# Mutations in an antibody Fv designed against HlyU

The target, transcriptional activator HlyU from Hyphomicrobiales: MSFLKSLFGRKEAKPAGPAGPLKSIEYKGFTIHATPFPEGGQQQLSGVIEKEIDGEMKSHRFIRADRFPGAEEAADFAIAKARQLIDEQGERLFK

The starting Fv: VH: DVKLVESGGGLVKLGGSLKLSCAASGFTFSSYDMSWVRQTPEKRLELVAVIYNDGSTAYYPDTVKGRFTISRDNAQNTLYLQMSSLKSEDTALYYCARTSIYAIGGYDYWGQGTTLTVSS VL: DVVMTQTPLSLPVSLGDQASISCRSSQSLLFSNGINYLHWYLQKPGQSPKLLIYKASNRESGVPDRFSGSGSGTDFTLKISRVEAEDLGVYFCSQSLLDPYTFGGGTKLEIK

Folding the sequences together gives this model.
Amino acid sequence: MSFLKSLFGRKEAKPAGPAGPLKSIEYKGFTIHATPFPEGGQQQLSGVIEKEIDGEMKSHRFIRADRFPGAEEAADFAIAKARQLIDEQGERLFK
Amino acid sequence: DVKLVESGGGLVKLGGSLKLSCAASGFTFSSYDMSWVRQTPEKRLELVAVIYNDGSTAYYPDTVKGRFTISRDNAQNTLYLQMSSLKSEDTALYYCARTSIYAIGGYDYWGQGTTLTVSS
Amino acid sequence: DVVMTQTPLSLPVSLGDQASISCRSSQSLLFSNGINYLHWYLQKPGQSPKLLIYKASNRESGVPDRFSGSGSGTDFTLKISRVEAEDLGVYFCSQSLLDPYTFGGGTKLEIK
């Protein structure tokens, strides 16, 4: 089950308080969810990359040490890093 | 005080293997992304590998992809680099480096380095 | 990969001179938040690199105010207003916007 589907379904959804993704985008057949979270009064960089493969939703969660003063900035960076991971590794992210 | 101490370097033949270690202390190791950065004999600096703070994701430039593996043991505060299929261009001083947590702020602490020499 | 080009490769100076080092990137280092992810390191003889300037213009703790960084996008400059003996060594720029992080080739600051 995809991270977003476990919260709101497969479609991009409005975040439901602090539990949902702040931002979601489609990129090269993958779905990227930016999921920054509070840590030490700042927002830690976090995201989920997912793709449906052979009828099964595959998912890769990443957390980086980077912390930002705001959730929007952390989300934008999470998406930028996720695009790079997809460009470099593609479906190997799910192994 | 933050301290990073590399070890495991040495003389290795072409095609050989070697594992480097970096002992970390003076900070919460599991809260930081960590990297191996090497300095060639020509004094150029090159990222070799980065591993995210929880060990979830690693990134390798093409020059070492498939030959090197970065790993970490957060319980033992240790970073590793397993190297295989070594080439002459892998000869370098290998540094353990900590990535700043201040919004992608660069490498704020470096160890003293450990030397790998690859000979024919 | 983002290519980082430093000039000059060698910068001979007299103590007390102003020094200026250029770093150019093959892609913009300016992110949508208005921040340039460009950093400067100093490697003194026999030592590891040490972070000097982060995000283009911010001095790391303990770095004297005679060091200043400037620039945006693809063109960046490190200036030293009055060179002291402790400033000698090799200066590197680097970028942290795109993986892999990459470094410039270095500029050796030395006494002429």

The site spanned a target strand (His60 to Ile63), the following loop (Arg64 to Phe68) and a helical face (Glu73 to Gln89). The heavy chain (HC) covered the strand, the loop and the end of the helix, while the light chain (LC) lay along the helix.

Binder residues are labelled HC or LC and numbered sequentially along each chain; unlabelled residues belong to the target. Every structure and binding effect described here was computed, not measured.

## Tyrosine in place of HC Asp33, histidine in place of LC Leu98

Predicted affinity fell sharply with these CDR-H1 and CDR-L3 mutations. HC Asp33 had formed a salt bridge with Arg64 and a hydrogen bond to the Ala65 backbone, while LC Leu98 rested against Gln84. The variant could not be placed reliably. Trading a small acid for a bulky ring was a plausible cause, though neither mutation was isolated.

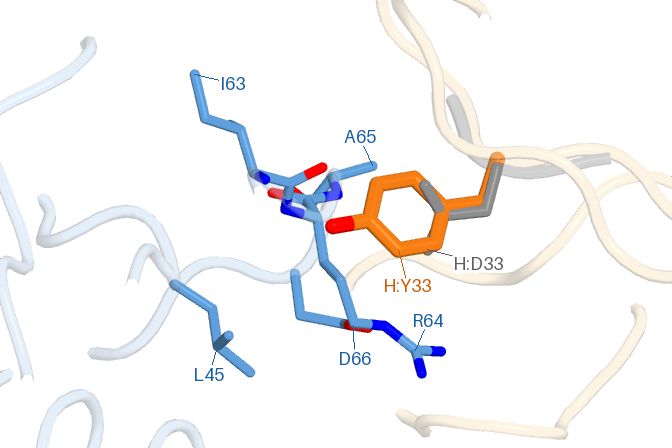
Tyrosine (orange) in place of HC Asp33 (gray), overlaid on the earlier pose, with target residues including Arg64, Ala65 and Asp66 in blue. Here and below, any dashes link polar atoms that lie close in one sampled model; the text counts only contacts that most of the models share.

## Valine in place of LC Ile35, asparagine in place of LC Tyr37, threonine in place of LC Ser96

This variant suffered a large fall in predicted affinity. LC Tyr37 in CDR-L1 had lain against Phe77, whereas LC Ile35 and LC Ser96 only grazed Glu73 and Lys81. No dependable pose emerged. Small, polar asparagine may have covered Phe77 poorly, but the other mutations could have contributed.

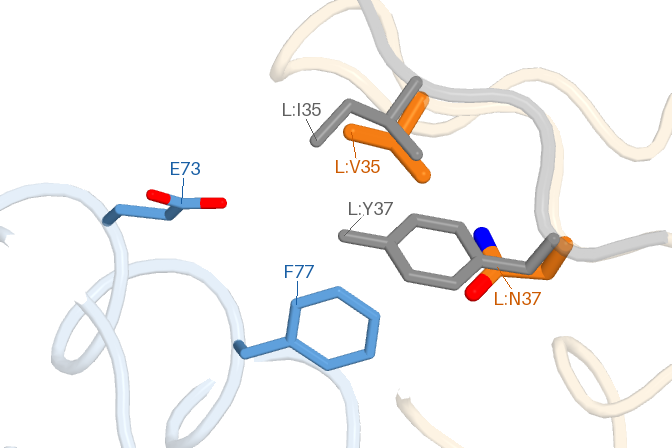
Asparagine in place of LC Tyr37 and valine in place of LC Ile35, overlaid on the earlier pose near Glu73 and Phe77.

## Asparagine in place of HC Thr57, tyrosine in place of HC Ile101

Together, these mutations lowered predicted affinity steeply. HC Thr57 in CDR-H2 had hydrogen-bonded to His60 and touched Leu85. HC Ile101 in CDR-H3 had met Ala65 and paired backbones with Arg67. The variant's position was too uncertain to show which arrangement had suffered.

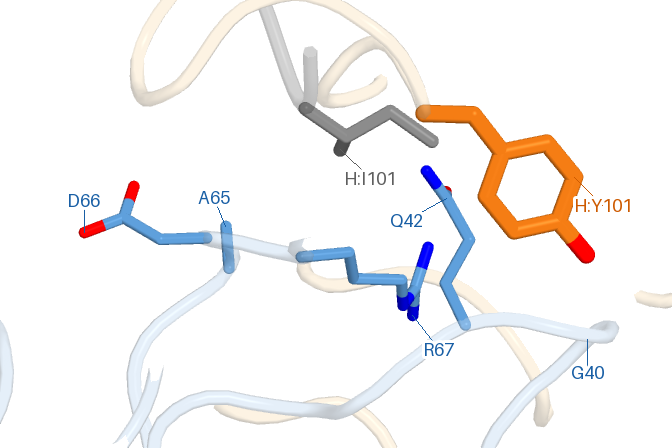
Tyrosine in place of HC Ile101, with Ala65, Asp66 and Arg67.

## Tyrosine in place of LC Phe31

Predicted affinity dropped heavily on adding this one hydroxyl to CDR-L1. The phenylalanine had sat against Asp76, Phe77 and Ala80, and the variant had no trustworthy pose. The hydroxyl may have crowded the helix or been buried without a partner.

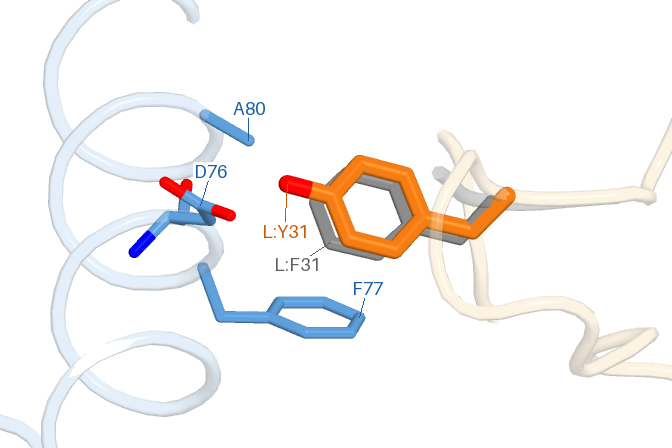
Tyrosine in place of LC Phe31, overlaid on the earlier pose beside Asp76, Phe77 and Ala80.

## Leucine in place of HC Asp33

This CDR-H1 mutation alone caused a large fall in predicted affinity. No reliable complex was modelled. Leucine is roughly aspartate's shape but can neither pair with Arg64 nor hydrogen-bond to the Ala65 backbone, suggesting that the carboxylate mattered despite the nearby negative charge of Asp66.

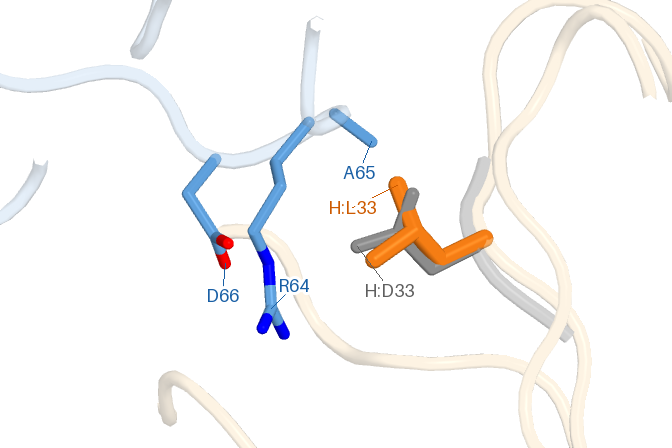
Leucine in place of HC Asp33, overlaid on the earlier pose near Arg64, Ala65 and Asp66.

## Serine in place of HC Asp54

Predicted affinity rose, and this CDR-H2 variant became the best design so far. The aspartate had only brushed Ile63, and serine made no consistent contact. HC Tyr52 also lost touch with Phe62, as did HC Thr57 with His60 and Leu85, so the contacts did not explain the gain.

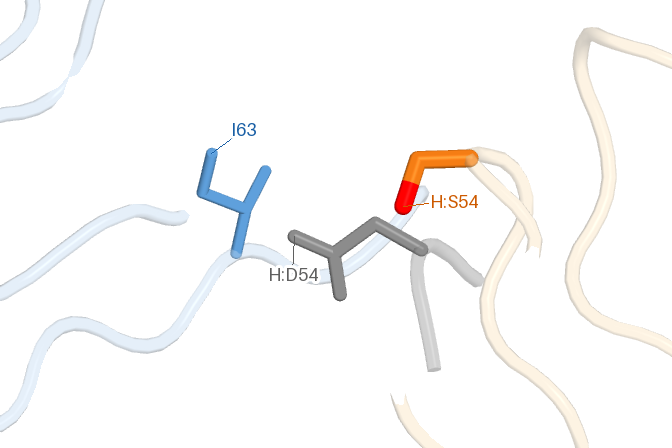
Serine in place of HC Asp54, with Ile63.

## Glutamate in place of LC Leu98

A steep fall in predicted affinity followed this CDR-L3 mutation. Leucine had rested against Gln84, but glutamate only skimmed Gln84 and Lys81, forming no salt bridge. Elsewhere, HC Lys65 paired with Glu88 and LC Tyr101 bonded to Arg64, while HC Asp62 approached the similarly charged Glu88. An unpaired charge at the edge of the interface may have been costly.

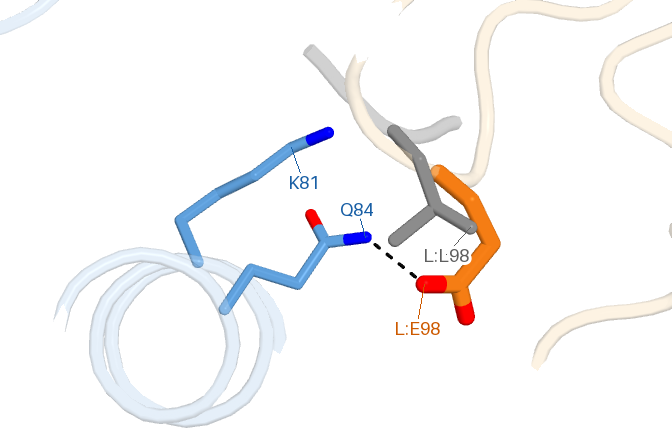
Glutamate in place of LC Leu98, with Lys81 and Gln84.

## Valine in place of HC Asn53

This CDR-H2 mutation raised predicted affinity and joined HC Ser54 in the best design so far. Asparagine had touched only Ala65, whereas valine lay against Ile63, Arg64 and Ala65. A compact, branched, nonpolar side chain apparently suited the end of the target strand.

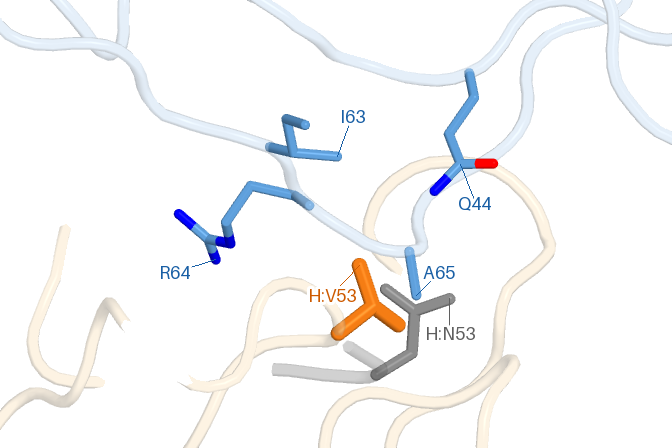
Valine in place of HC Asn53, with Ile63, Arg64 and Ala65.

## Phenylalanine in place of HC Ile104, lysine in place of LC Asn33, tyrosine in place of LC Leu97

Predicted affinity fell far below that of the best design so far. In CDR-H3, HC Phe104 kept isoleucine's contacts with Asp66, Phe68 and Phe77 and reached Leu45 and Lys81 too. LC Tyr97 preserved leucine's contacts with Phe77 and Lys81. LC Lys33 lost asparagine's hydrogen bond to Glu73 and found no lasting partner, despite its complementary charge. Either that loss or crowding by the new rings could have been responsible.

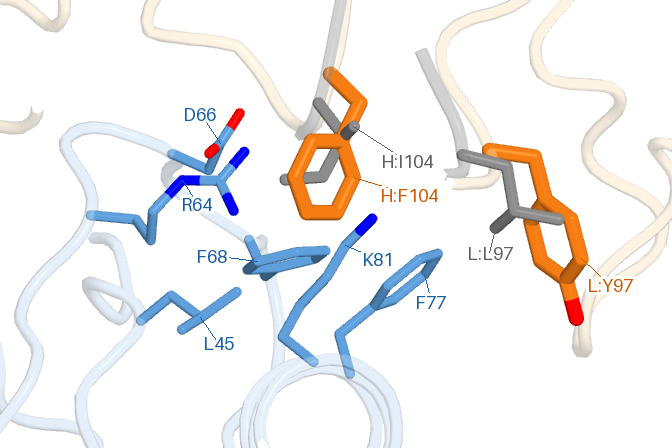
Phenylalanine in place of HC Ile104 and tyrosine in place of LC Leu97, with Asp66, Phe68, Phe77 and Lys81.

## Leucine in place of HC Val53, phenylalanine in place of LC Tyr37

Though both mutations were conservative, predicted affinity fell greatly. HC Leu53 still met Arg64 and Ala65 but lost Ile63, while LC Phe37 stayed against Phe77. The backbone hydrogen bond from HC Ile104 to Asp66 also disappeared. Leucine may have fitted the strand less well than valine, although it was not tested alone.

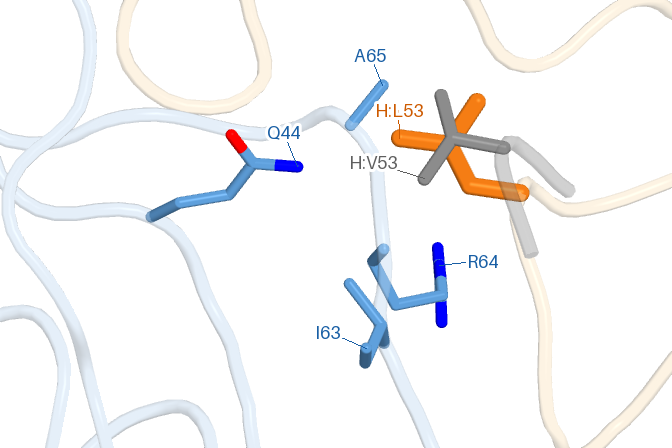
Leucine in place of HC Val53, with Ile63, Arg64 and Ala65.

## Aspartate in place of HC Ser54, proline in place of HC Ile101, phenylalanine in place of LC Leu98

Predicted affinity rose, and all three mutations entered the best design so far. The restored HC Asp54, now beside HC Val53, touched Phe62 and Ile63 and hydrogen-bonded to the Ile63 backbone, where serine had been disengaged. HC Tyr52 gained contact with Phe62 and Ile63 and a hydrogen bond to Arg64.

HC Pro101 gave up isoleucine's packing against Ala65 and Arg67 but kept the backbone bond to Arg67. LC Phe98 only grazed Lys81 and Gln84, where leucine had lain against Gln84. Closer pairing with the strand or a stiffer CDR-H3 might have helped, but no mutation could be credited individually.

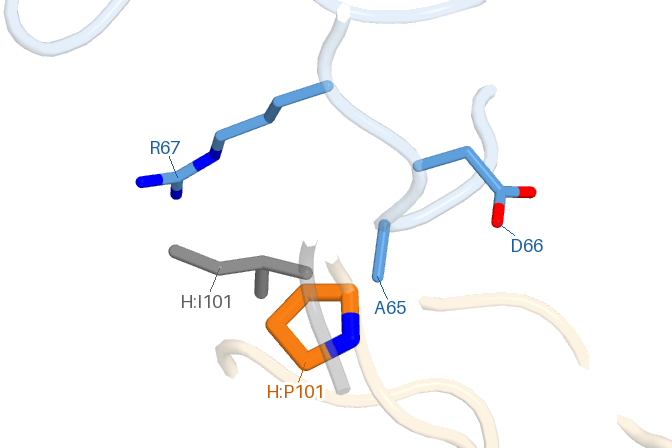
Proline in place of HC Ile101, with Ala65, Asp66 and Arg67.

## Glycine in place of HC Ile104, leucine in place of LC Ser96

With this CDR-H3 and CDR-L3 pair, predicted affinity rose, giving a new best design so far. HC Gly104 merely brushed Asp66, giving up isoleucine's backbone bond there and its contacts with Phe68 and Phe77. LC Leu96, like serine, only skimmed Lys81, while LC Asp99 settled against Gln84. The contacts left the gain largely unexplained, though glycine may have relieved strain in the loop.

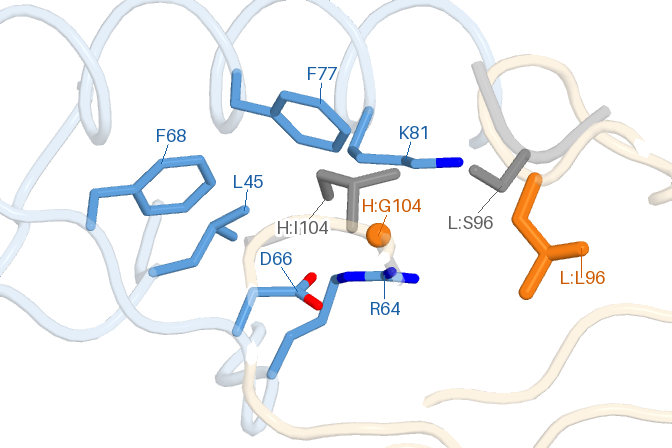
Glycine in place of HC Ile104 and leucine in place of LC Ser96, with Asp66, Phe68, Phe77 and Lys81.

## Valine in place of HC Thr57

Predicted affinity fell with this CDR-H2 mutation. Threonine had by now regained its hydrogen bond to His60 and lay against Phe62 and Leu85; valine kept none of this. HC Tyr52 also slipped from Phe62 and Ile63, and HC Asp33 packed less well against Arg64. Since valine matches threonine's shape, the missing hydroxyl was the likely cause.

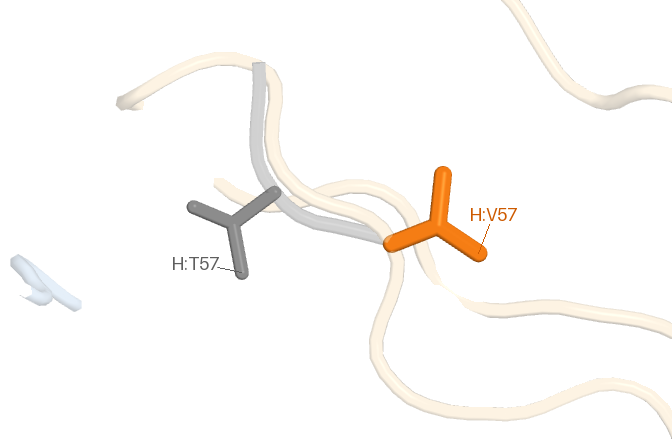
Valine in place of HC Thr57, with the earlier binder overlaid on the new pose and no target residue near enough to draw.

## Methionine in place of LC Tyr37

Predicted affinity was essentially unchanged, and this CDR-L1 mutation was not retained. Methionine lay against Phe77 as tyrosine had, though LC Phe31 lost contact with Ala80. In this background, a flexible nonpolar side chain seemed able to stand in for the ring.

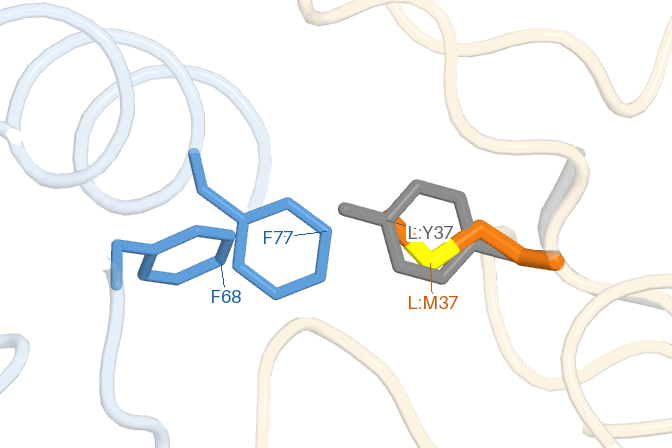
Methionine in place of LC Tyr37, with Phe68 and Phe77.

## Leucine in place of HC Thr57

This CDR-H2 variant had lower predicted affinity than the best design so far. Leucine reached His60 and Phe62 but lost threonine's hydrogen bond and its contact with Leu85. HC Tyr52 let go of Phe62 and Ile63 and no longer bonded to Arg64. As with valine, removing the hydroxyl appeared to unsettle neighbouring contacts.

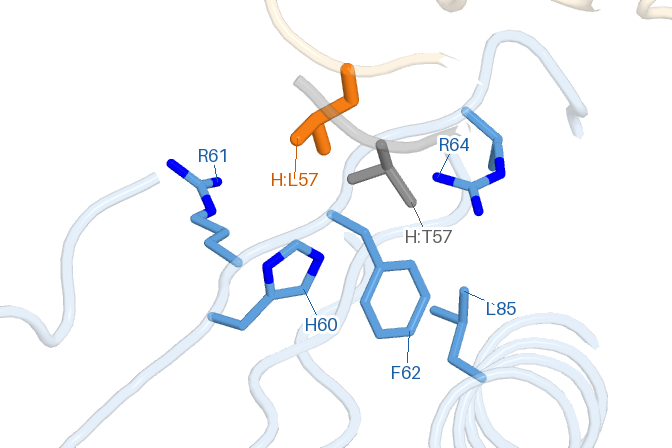
Leucine in place of HC Thr57, with His60, Phe62 and Leu85.

## Arginine in place of HC Tyr32, serine in place of HC Asp33

These adjacent CDR-H1 mutations sent predicted affinity sharply down. HC Tyr32 had only grazed Ala65, while HC Asp33 lay against Arg64 and bonded to the Ala65 backbone. No credible pose was found. Losing the acid and adding a positive charge near Arg64 could both have hurt.

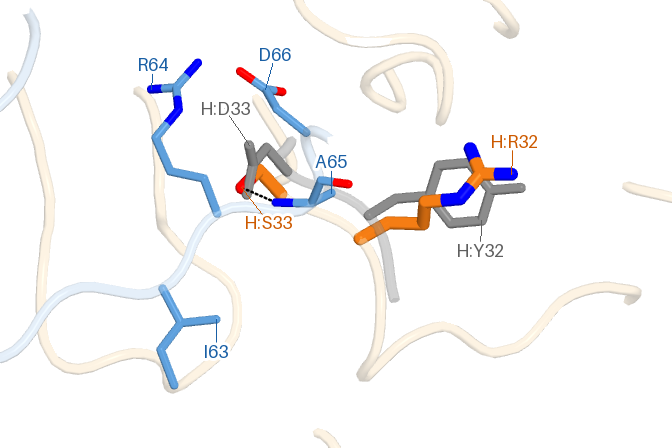
Arginine in place of HC Tyr32 and serine in place of HC Asp33, overlaid on the earlier pose near Arg64, Ala65 and Asp66.

## Serine in place of HC Asp54, valine in place of HC Ala58, tyrosine in place of LC Leu97

Predicted affinity declined for this combination. HC Ser54 kept aspartate's contacts with Phe62 and Ile63, HC Val58 kept the backbone bond to Gln89, and LC Tyr97 still met Phe77 and bonded through its backbone to Lys81 and Gln84. Only the packing of LC Asp99 against Gln84 was lost, too little to pin the fall on any one mutation.

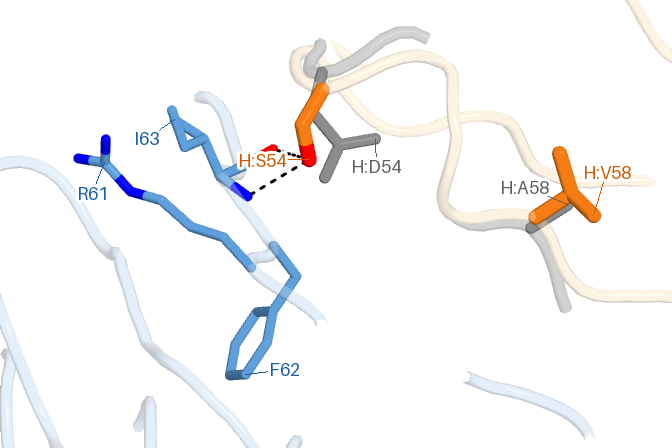
Serine in place of HC Asp54 and valine in place of HC Ala58, with Arg61, Phe62 and Ile63.

## The final design

The best design overall: VH: DVKLVESGGGLVKLGGSLKLSCAASGFTFSSYDMSWVRQTPEKRLELVAVIYVDGSTAYYPDTVKGRFTISRDNAQNTLYLQMSSLKSEDTALYYCARTSPYAGGGYDYWGQGTTLTVSS VL: DVVMTQTPLSLPVSLGDQASISCRSSQSLLFSNGINYLHWYLQKPGQSPKLLIYKASNRESGVPDRFSGSGSGTDFTLKISRVEAEDLGVYFCSQLLFDPYTFGGGTKLEIK

It carried HC Val53, HC Pro101, HC Gly104, LC Leu96 and LC Phe98, with HC Asp54 restored. Its predicted affinity was far above that of the starting Fv, and its interface was modelled with confidence.

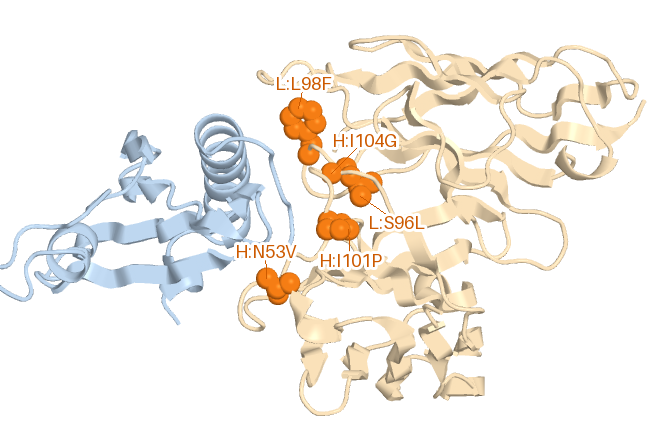
The final complex, with the target in pale blue, the binder in pale orange and side chains differing from the start as orange spheres.

## What the predictions favor against HlyU

Along the target strand and loop, the predictions favored aspartate at HC 33 beside Arg64 and Ala65, compact nonpolar valine at HC 53, and threonine at HC 57 for its hydroxyl near His60. HC Tyr52 covered Phe62 to Arg64, and the choice between aspartate and serine at HC 54 appeared to depend on context. CDR-H3 held Arg67 through the backbones of HC Pro101 and HC Ala103, and needed no side chain at HC 104.

On the helix, they favored nonpolar cover around Phe77: phenylalanine at LC 31, tyrosine or methionine at LC 37, and leucine at LC 97. Polar links came from LC Asn33 to Glu73, LC Asp99 to Lys81 and Gln84, and LC Tyr101 to Arg64, although none was tested alone.

The clearest things to avoid were replacing HC Asp33, adding a hydroxyl at LC 31, removing the one at HC 57, and putting an acid at LC 98. Extra contacts alone were a poor guide to predicted affinity.